Mutating a nanobody against a colicin D immunity protein domain

The starting design is a nanobody modelled against a mostly helical surface of a colicin D immunity protein domain-containing protein from Pseudomonadota.

Target sequence: MSAIDKYILLITQFVAGDVTEVQFETSYLRMFKSESMVLSEETYDVLNELFICVDAYCSDPHLRDEEDLDDLELLESAKEALKKLV

Starting nanobody: QVQLQESGGGLVQAGGSLRLSCTTSGLNSSIIVISWFRQAPGEEREFVGAIILKIGITDYADSVKGRFTISRDNAKNTFYLQMNSLKTEDTAVYYCAALDIDYSGSRRGYRYWGQGTQVTVSS

Computed backbone of the complex, before any changes:
């Protein structure tokens, strides 16, 4: 499975409702930080934009500040990324 | 208009197999995922599996991984859920649903749903 296919699958797992927001956050951060990025500049820009959103995600509304994303914002960011990748 | 219709449900013994069909019409480019969900009495609707239409990659919930397989027959506009090694815990109404990436309404963007088909697994 190609690197891009691994990202498409992970993002789909979240968008489709297979995994939770926290599961997606953990997996996405791990994958983006640990992989050699043999990707086009276009694809990398999409994945990096999503990484910024995932990194800003905060699941606890009591700990979340104005710069953090909530569950819905994370889902919409993931959908936007998926639309650009497929 | 996008329409989905499930069929193929029924009664089967534990350890048996059953194939569900989701016949589709009117799919458009904004429909990027077809998914299967199930709902047992008194429980919330549960994700079962999905197929990404453009590239054919499939995803499955851990509880069904290795036992269930999604496939498609483009000539018949039909998606299948092959269910093997069935357990009594698989008893539920099964739904197929279409994710419209441009739809921001409820249900995570699953805009279109079938009516459901009952699967009952007896011991």
């Amino acid at each position: 499975m190609s690197a891009i296919d691994k990202y498409i699958l992970l993002i789909t797992q979240f968008v489709a409702g297979d995994v939770t927001e926290v599961q997606f956050e953990t997996s996405y951060l791990r994958m983006f930080k640990s992989e050699s990025m043999v990707l086009s500049e276009e694809t990398y820009d999409v994945l990096n934009e999503l990484f910024i959103c995932v990194d800003a995600y905060c699941s606890d509304p009591h700990l979340r500040d104005e710069e953090d994303l909530d569950d819905l914002e994370l889902l919409e960011s993931a959908k936007e990324a998926l639309k650009k990748l497929v | 208009q996008v329409q989905l219709q499930e069929s193929g449900g029924g009664l089967v013994q534990a350890g048996g197999s059953l194939r569900l069909s989701c016949t589709t019409s009117g799919l458009n480019s904004s429909i990027i995922v077809i998914s299967w969900f199930r709902q047992a009495p008194g429980e919330e609707r549960e994700f079962v599996g999905a197929i990404i239409l453009k590239i054919g990659i499939t995803d499955y919930a851990d509880s069904v991984k290795g036992r269930f397989t999604i496939s498609r027959d483009n000539a018949k506009n039909t998606f299948y859920l092959q269910m093997n090694s069935l357990k009594t815990e698989d008893t539920a109404v099964y739904y197929c649903a279409a994710l419209d990436i441009d739809y921001s309404g409820s249900r995570r963007g699953y805009r279109y749903w079938g009516q459901g088909t009952q699967v009952t697994v007896s011991s």

Numbering is sequential along each chain and follows no antibody scheme. The binder's CDR2 loop lies along the target helix from Asp5 to Gln13, and its framework Phe47 covers target Ala16, Gly17 and Asp18. CDR3 hydrogen-bonds to the end of that helix and reaches target Lys79 and Lys83, while CDR1 meets target Leu82.

Every verdict on binding here comes from a computed assessment of a computed structure, and nothing is measured. Each mutant of the binder is compared with the template, the best design so far.

D59Q: keep or toss, binding-wise? Prediction: Toss; binding worsens. In CDR2, glutamine preserves the hydrogen bond to target Gln13 and removes a negative charge beside target Asp18. However, it gives up packing against target Leu9, the binder shifts, and its Phe47 leaves its patch. Relieving repulsion is apparently not enough.

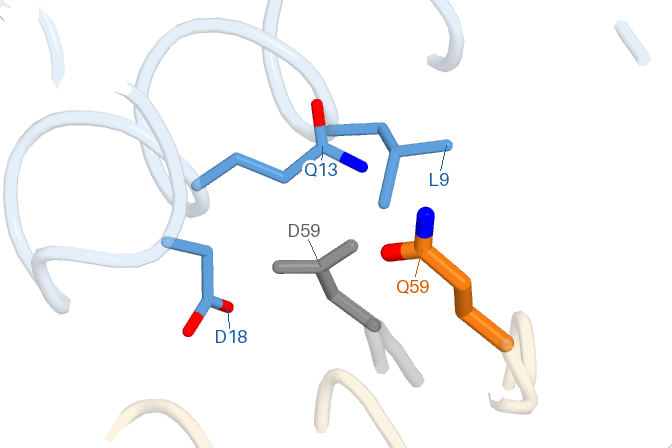
D59Q near target Leu9, Gln13 and Asp18, with the old side chain gray, the new one orange and target residues blue. Each close-up shows one of several predicted models, with close polar atoms joined by dashes; the discussion ignores those that don't recur across predictions.

Does I101D/Y110M strengthen or weaken the complex with the target? Prediction: Weakens it greatly. In the template's CDR3, Ile101 rests against target Lys79 and Lys83, and Tyr110 hydrogen-bonds to the backbone of target Ala16. The mutant cannot be placed reliably, so its contacts offer no explanation.

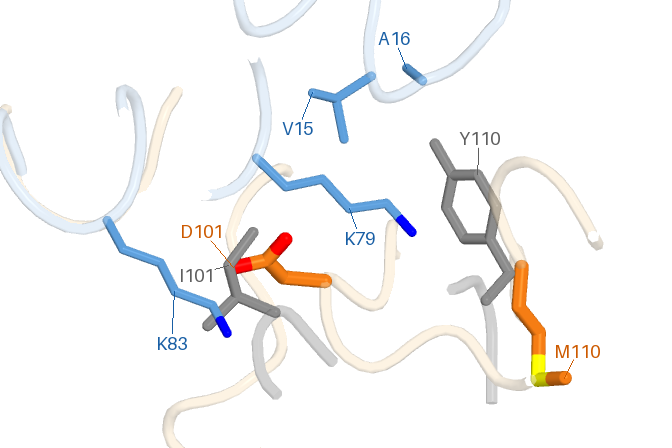
I101D/Y110M with target Val15, Ala16, Lys79 and Lys83.

Should D59L be considered a gain-of-binding mutant? Prediction: Yes, it gains binding and becomes the template. Leucine forfeits the hydrogen bond to target Gln13 but still lies against target Leu9, Gln13 and Asp18, and adds Thr12. It probably succeeds where glutamine fails because it removes the charge while filling the space.

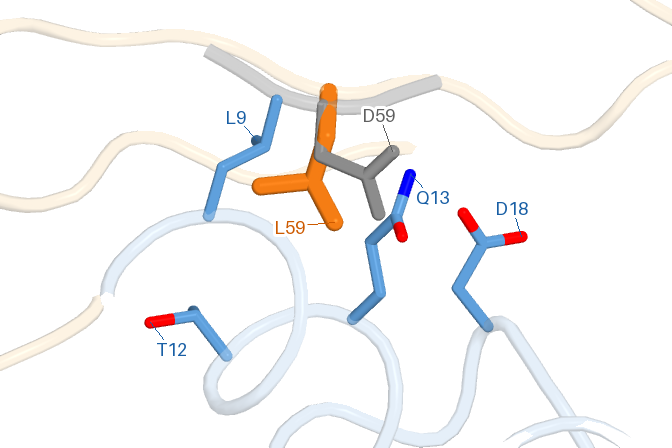
D59L with target Leu9, Thr12, Gln13 and Asp18.

L59D/G109S: keep or toss? Prediction: Toss; binding worsens sharply. Aspartate recovers its hydrogen bond to target Gln13 but packs only against Leu9, and binder Phe47 loses target Ala16 and Gly17. Ser109 in CDR3 merely grazes the target, as glycine does. Position 59 is the likelier cause, though this pair cannot establish that.

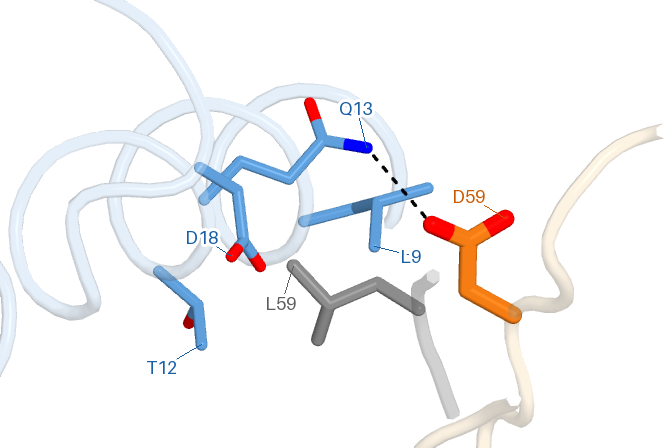
L59D with target Leu9, Thr12, Gln13 and Asp18.

Does Y110L strengthen or weaken the complex? Prediction: Weakens it greatly. The binder's tyrosine both leans on target Ala16 and hydrogen-bonds to its backbone. Leucine, shorter and without a hydroxyl, finds no lasting contact, and the binder moves. This suggests that the tyrosine anchors CDR3 at the helix end.

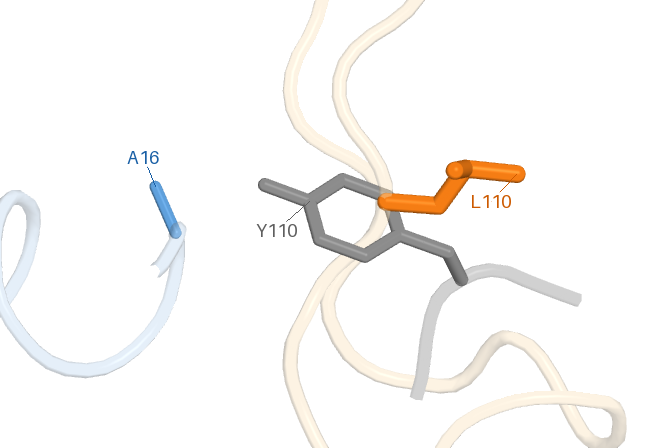
Y110L with target Ala16.

Should I55P/I57L count as a gain-of-binding mutant? Prediction: Yes, it gains binding, and both CDR2 mutations join the template. Binder Leu57 settles against target Asp5, Ile8 and Leu9, where isoleucine only brushes the helix, while Pro55 has less contact with target Ile8 than its predecessor. Leucine's shape may suit this surface better, but neither mutation is tested alone.

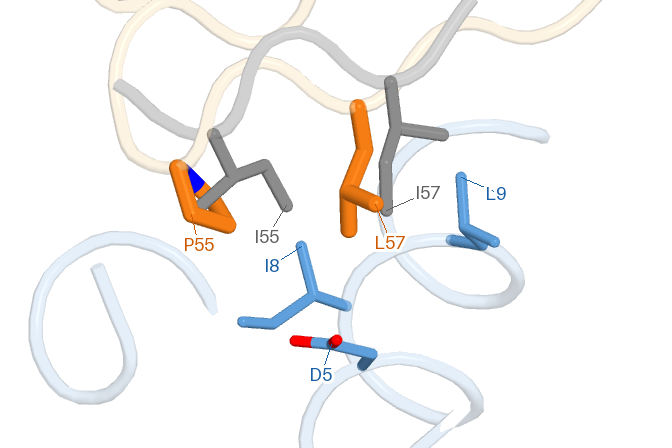
I55P/I57L with target Asp5, Ile8 and Leu9.

S35A/L59V: keep or toss, binding-wise? Prediction: Toss; binding worsens. Of leucine's target partners, valine retains only Leu9, and Ala35 in CDR1 loses serine's faint touch on target Ala16. The binder shifts and its Phe47 comes away. Valine may be too short, which would mean that hydrophobicity alone is insufficient at position 59.

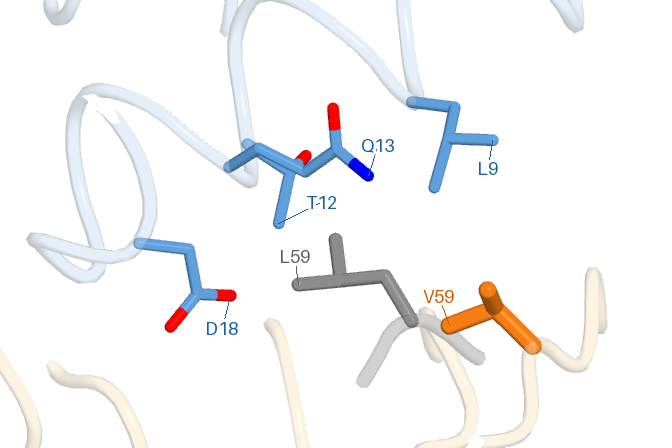
L59V with target Leu9, Thr12, Gln13 and Asp18.

Does V33R/S35T strengthen or weaken the complex? Prediction: Weakens it substantially. Both CDR1 positions hardly meet the target in the template. Arg33 now forms a salt bridge with target Asp18, while Thr35 has no stable partner. Binder Ile32 loses target Leu82, and binder Phe47 loses target Ala16 and Gly17, so the bridge seems not to repay the lost packing.

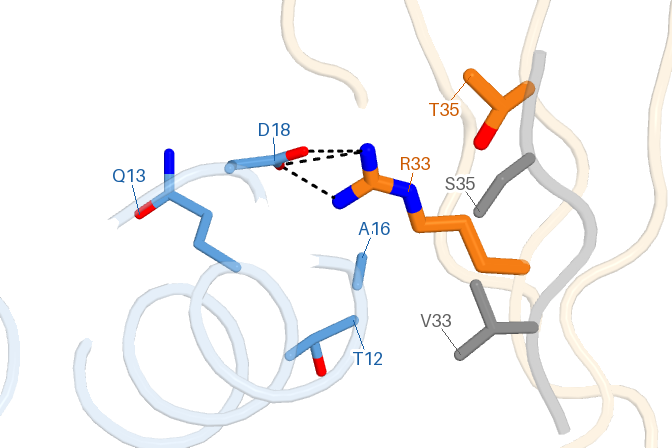
V33R/S35T with target Thr12, Gln13, Ala16 and Asp18.

Is L99Y/D102R a gain-of-binding mutant? Prediction: No, it loses binding heavily. In the template's CDR3, Leu99 sits against target Val15 and Asp102 pairs with target Lys83. Tyrosine could crowd the valine and arginine could repel the lysine, but no trustworthy arrangement emerges to check either idea.

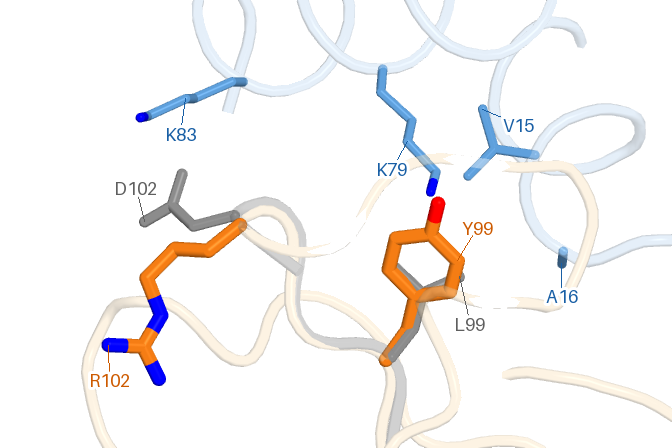
L99Y/D102R laid onto the template's pose, with target Val15, Ala16, Lys79 and Lys83.

L99A: keep or toss? Prediction: Toss; binding is much worse. Alanine contacts target Ala16 in place of Val15. The binder repositions, its Ile32 moving from target Leu82 to Val15. Leucine's bulk plausibly keeps the surrounding loops seated.

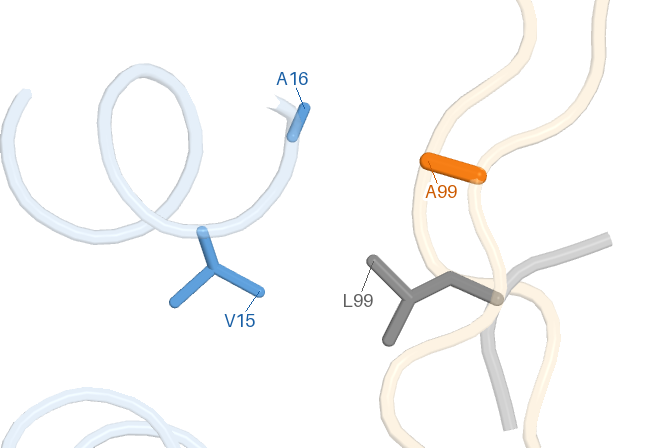
L99A with target Val15 and Ala16.

Does I52P/K54R strengthen or weaken the complex? Prediction: Weakens it. In CDR2, Ile52 rests on target Thr12 and Lys54 skims target Val86, whereas neither replacement holds a contact. Binder Leu57 and Leu59 also lose some helix packing. CDR3 gains polar contacts, including a salt bridge from Arg108 to target Glu21, but these apparently do not compensate.

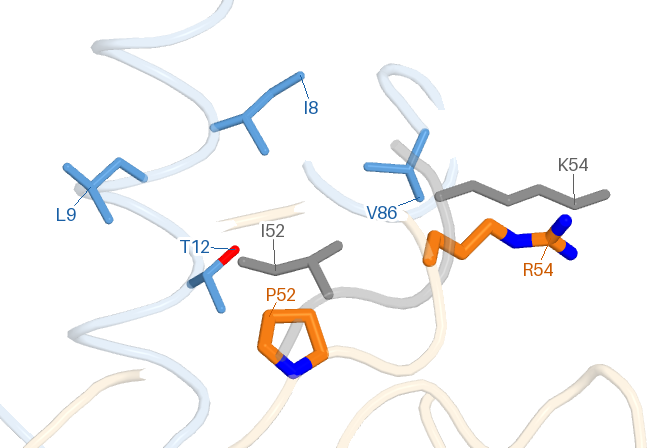
I52P/K54R with target Ile8, Leu9, Thr12 and Val86.

Should S35R/L59R be considered a gain-of-binding mutant? Prediction: No, it loses a great deal of binding. Both arginines form salt bridges with target Asp18. Yet position 59 keeps its packing only on target Leu9, and binder Phe47 loses its patch. Again, pairing with this aspartate looks like a poor trade for close packing.

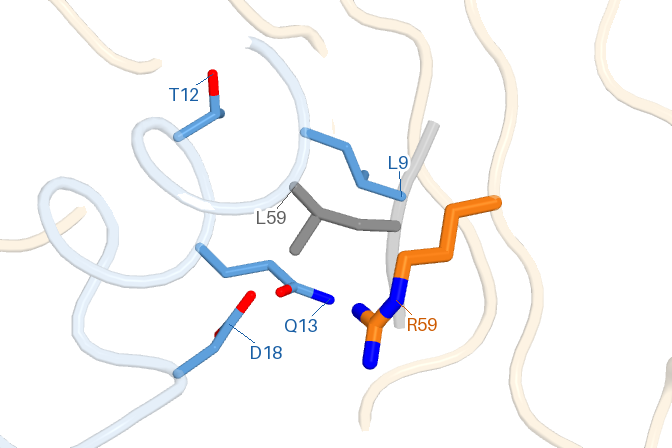
L59R with target Leu9, Thr12, Gln13 and Asp18.

S104G/Y110I: keep or toss, binding-wise? Prediction: Toss; binding worsens greatly. Ser104 in CDR3 scarcely reaches target Glu76, while isoleucine cannot supply binder Tyr110's hydrogen bond to target Ala16. The mutant has no dependable placement to inspect, but Y110L makes the missing tyrosine the main suspect.

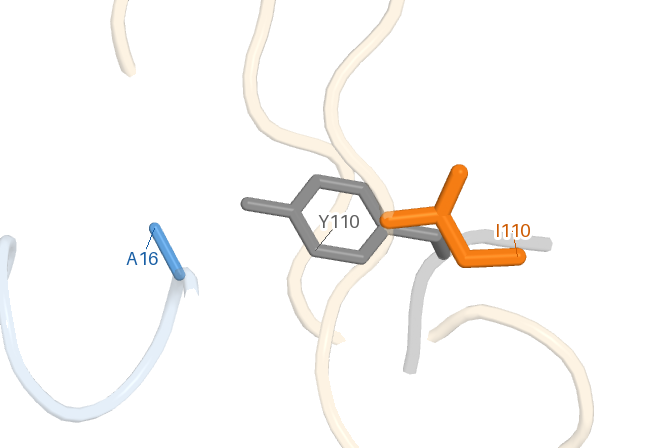
Y110I with target Ala16.

Does I32Y/R107K strengthen or weaken the complex? Prediction: Strengthens it, and both mutations enter the template. Tyr32 in CDR1 keeps isoleucine's contact with target Leu82 and extends to Lys83 and Val86. In CDR3, where arginine has no steady partner, Lys107 forms a salt bridge with target Glu21 and lies along target Leu72 and Leu75. The broad ring and the charge-tipped hydrocarbon chain both seem suited to their sites, and either could account for the gain.

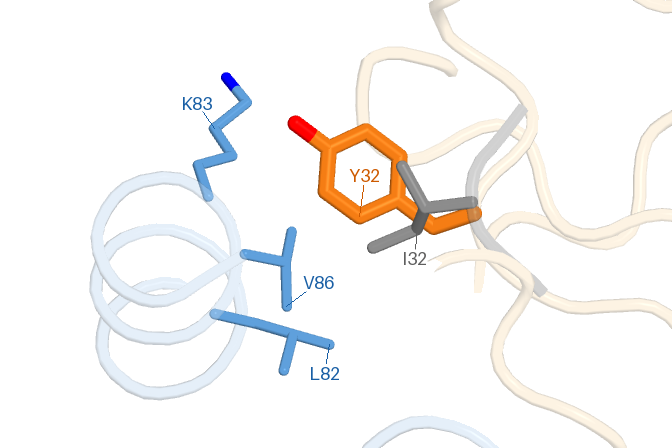
I32Y with target Leu82, Lys83 and Val86.

Is V33A/L99I a gain-of-binding mutant? Prediction: No, binding falls steeply. Binder Ala33 loses light contact with target Thr12 and Ala16, while Ile99 keeps target Val15 and adds Ala16. These local changes hardly explain the drop. Repacking nearby may matter, as binder Tyr32 loses target Lys83 and binder Ile52 loses target Ile8 and Leu82.

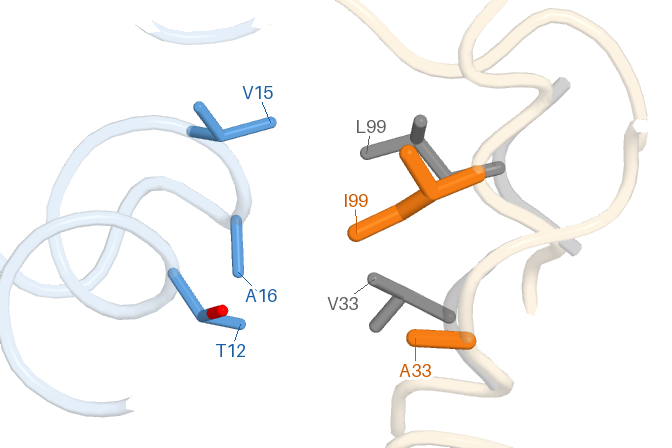
V33A/L99I with target Thr12, Val15 and Ala16.

L59D: keep or toss? Prediction: Toss; binding is far worse. Aspartate retains target Leu9 but trades leucine's wider packing for a hydrogen bond to target Gln13, and binder Phe47 disengages. This mutation suffices for a large predicted loss, supporting the earlier reading of L59D/G109S.

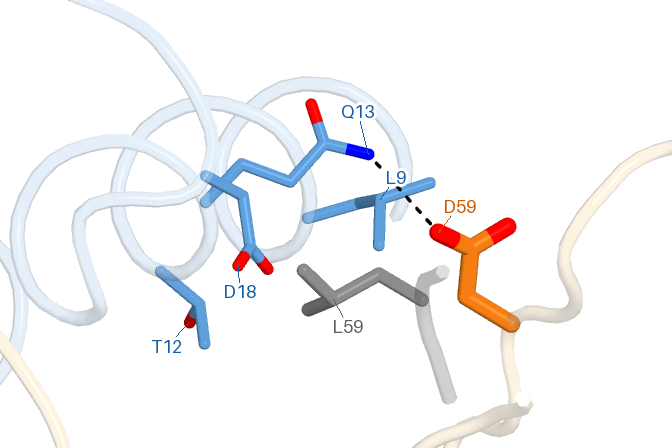
L59D with target Leu9, Thr12, Gln13 and Asp18.

Does Y32W strengthen or weaken the complex? Prediction: Weakens it greatly. Tryptophan meets target Leu82, Lys83 and Val86 just as tyrosine does, so its own contacts do not explain the result. Binder Ile52 loses target Ile8 and Leu82, and binder Pro55 also loses Ile8, hinting that the larger ring disturbs CDR2.

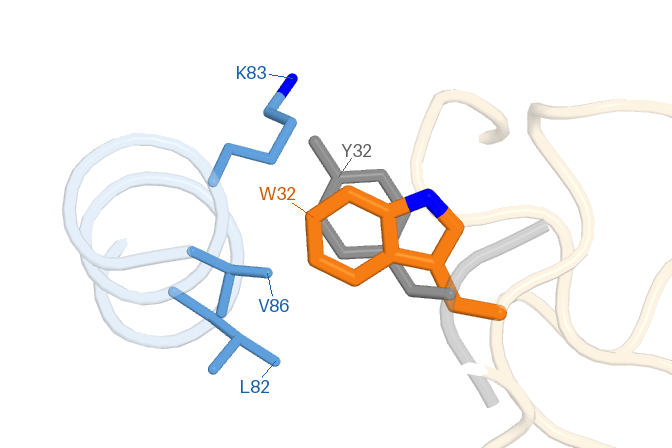
Y32W with target Leu82, Lys83 and Val86.

Should Y32I/L59D count as a gain-of-binding mutant? Prediction: No, it loses binding by a wide margin. Binder Ile32 no longer reaches target Lys83 or Val86, and Asp59 again exchanges packing for a hydrogen bond to target Gln13. Since L59D alone is so damaging, the cost of Y32I remains unknown.

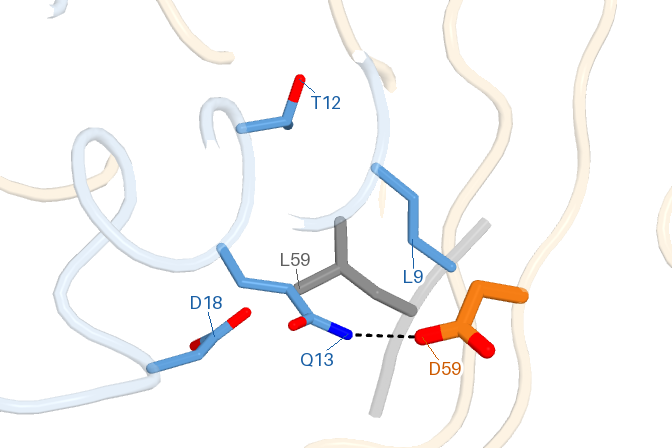
L59D with target Leu9, Thr12, Gln13 and Asp18.

The best design overall carries I32Y/I55P/I57L/D59L/R107K. Its interface is modelled with confidence, and it is predicted to bind far better than the starting nanobody.

Final sequence: QVQLQESGGGLVQAGGSLRLSCTTSGLNSSIYVISWFRQAPGEEREFVGAIILKPGLTLYADSVKGRFTISRDNAKNTFYLQMNSLKTEDTAVYYCAALDIDYSGSKRGYRYWGQGTQVTVSS

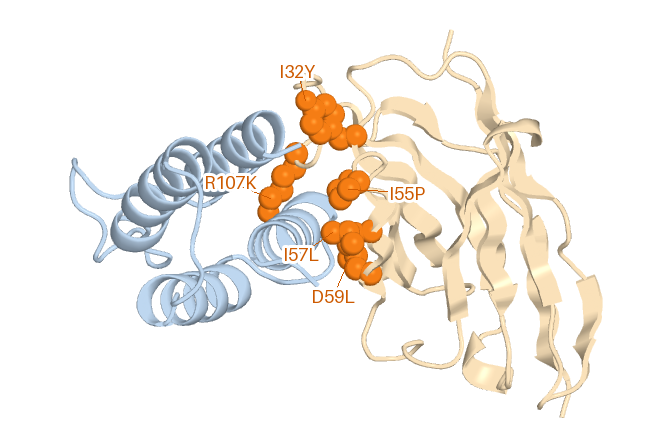
The whole final complex, with the target pale blue, the binder pale orange and side chains that differ from the start as orange spheres.

The predictions favor a binder that lays well-fitted hydrophobic side chains along the target helix from Asp5 to Gln13. Leucine at binder position 59 is the clearest case, accompanied by Ile52 and the jointly introduced Pro55 and Leu57. At the helix end, they favor binder Leu99 against target Val15 and Tyr110 hydrogen-bonded to the target backbone. Binder Phe47 and Arg108 also carry contacts there, though neither is mutated.

Across the rest of the site, the favored design places Tyr32 over target Leu82, Lys83 and Val86 together with Lys107 beside target Glu21, and keeps hydrophobic Ile101 and acidic Asp102 against target Lys83.

In the binder, the predictions argue against polar, charged or shorter residues at 59, shrinking 99, aliphatic replacements at 110 and tryptophan at 32. They also disfavor salt bridges to target Asp18 that come at the expense of nearby packing.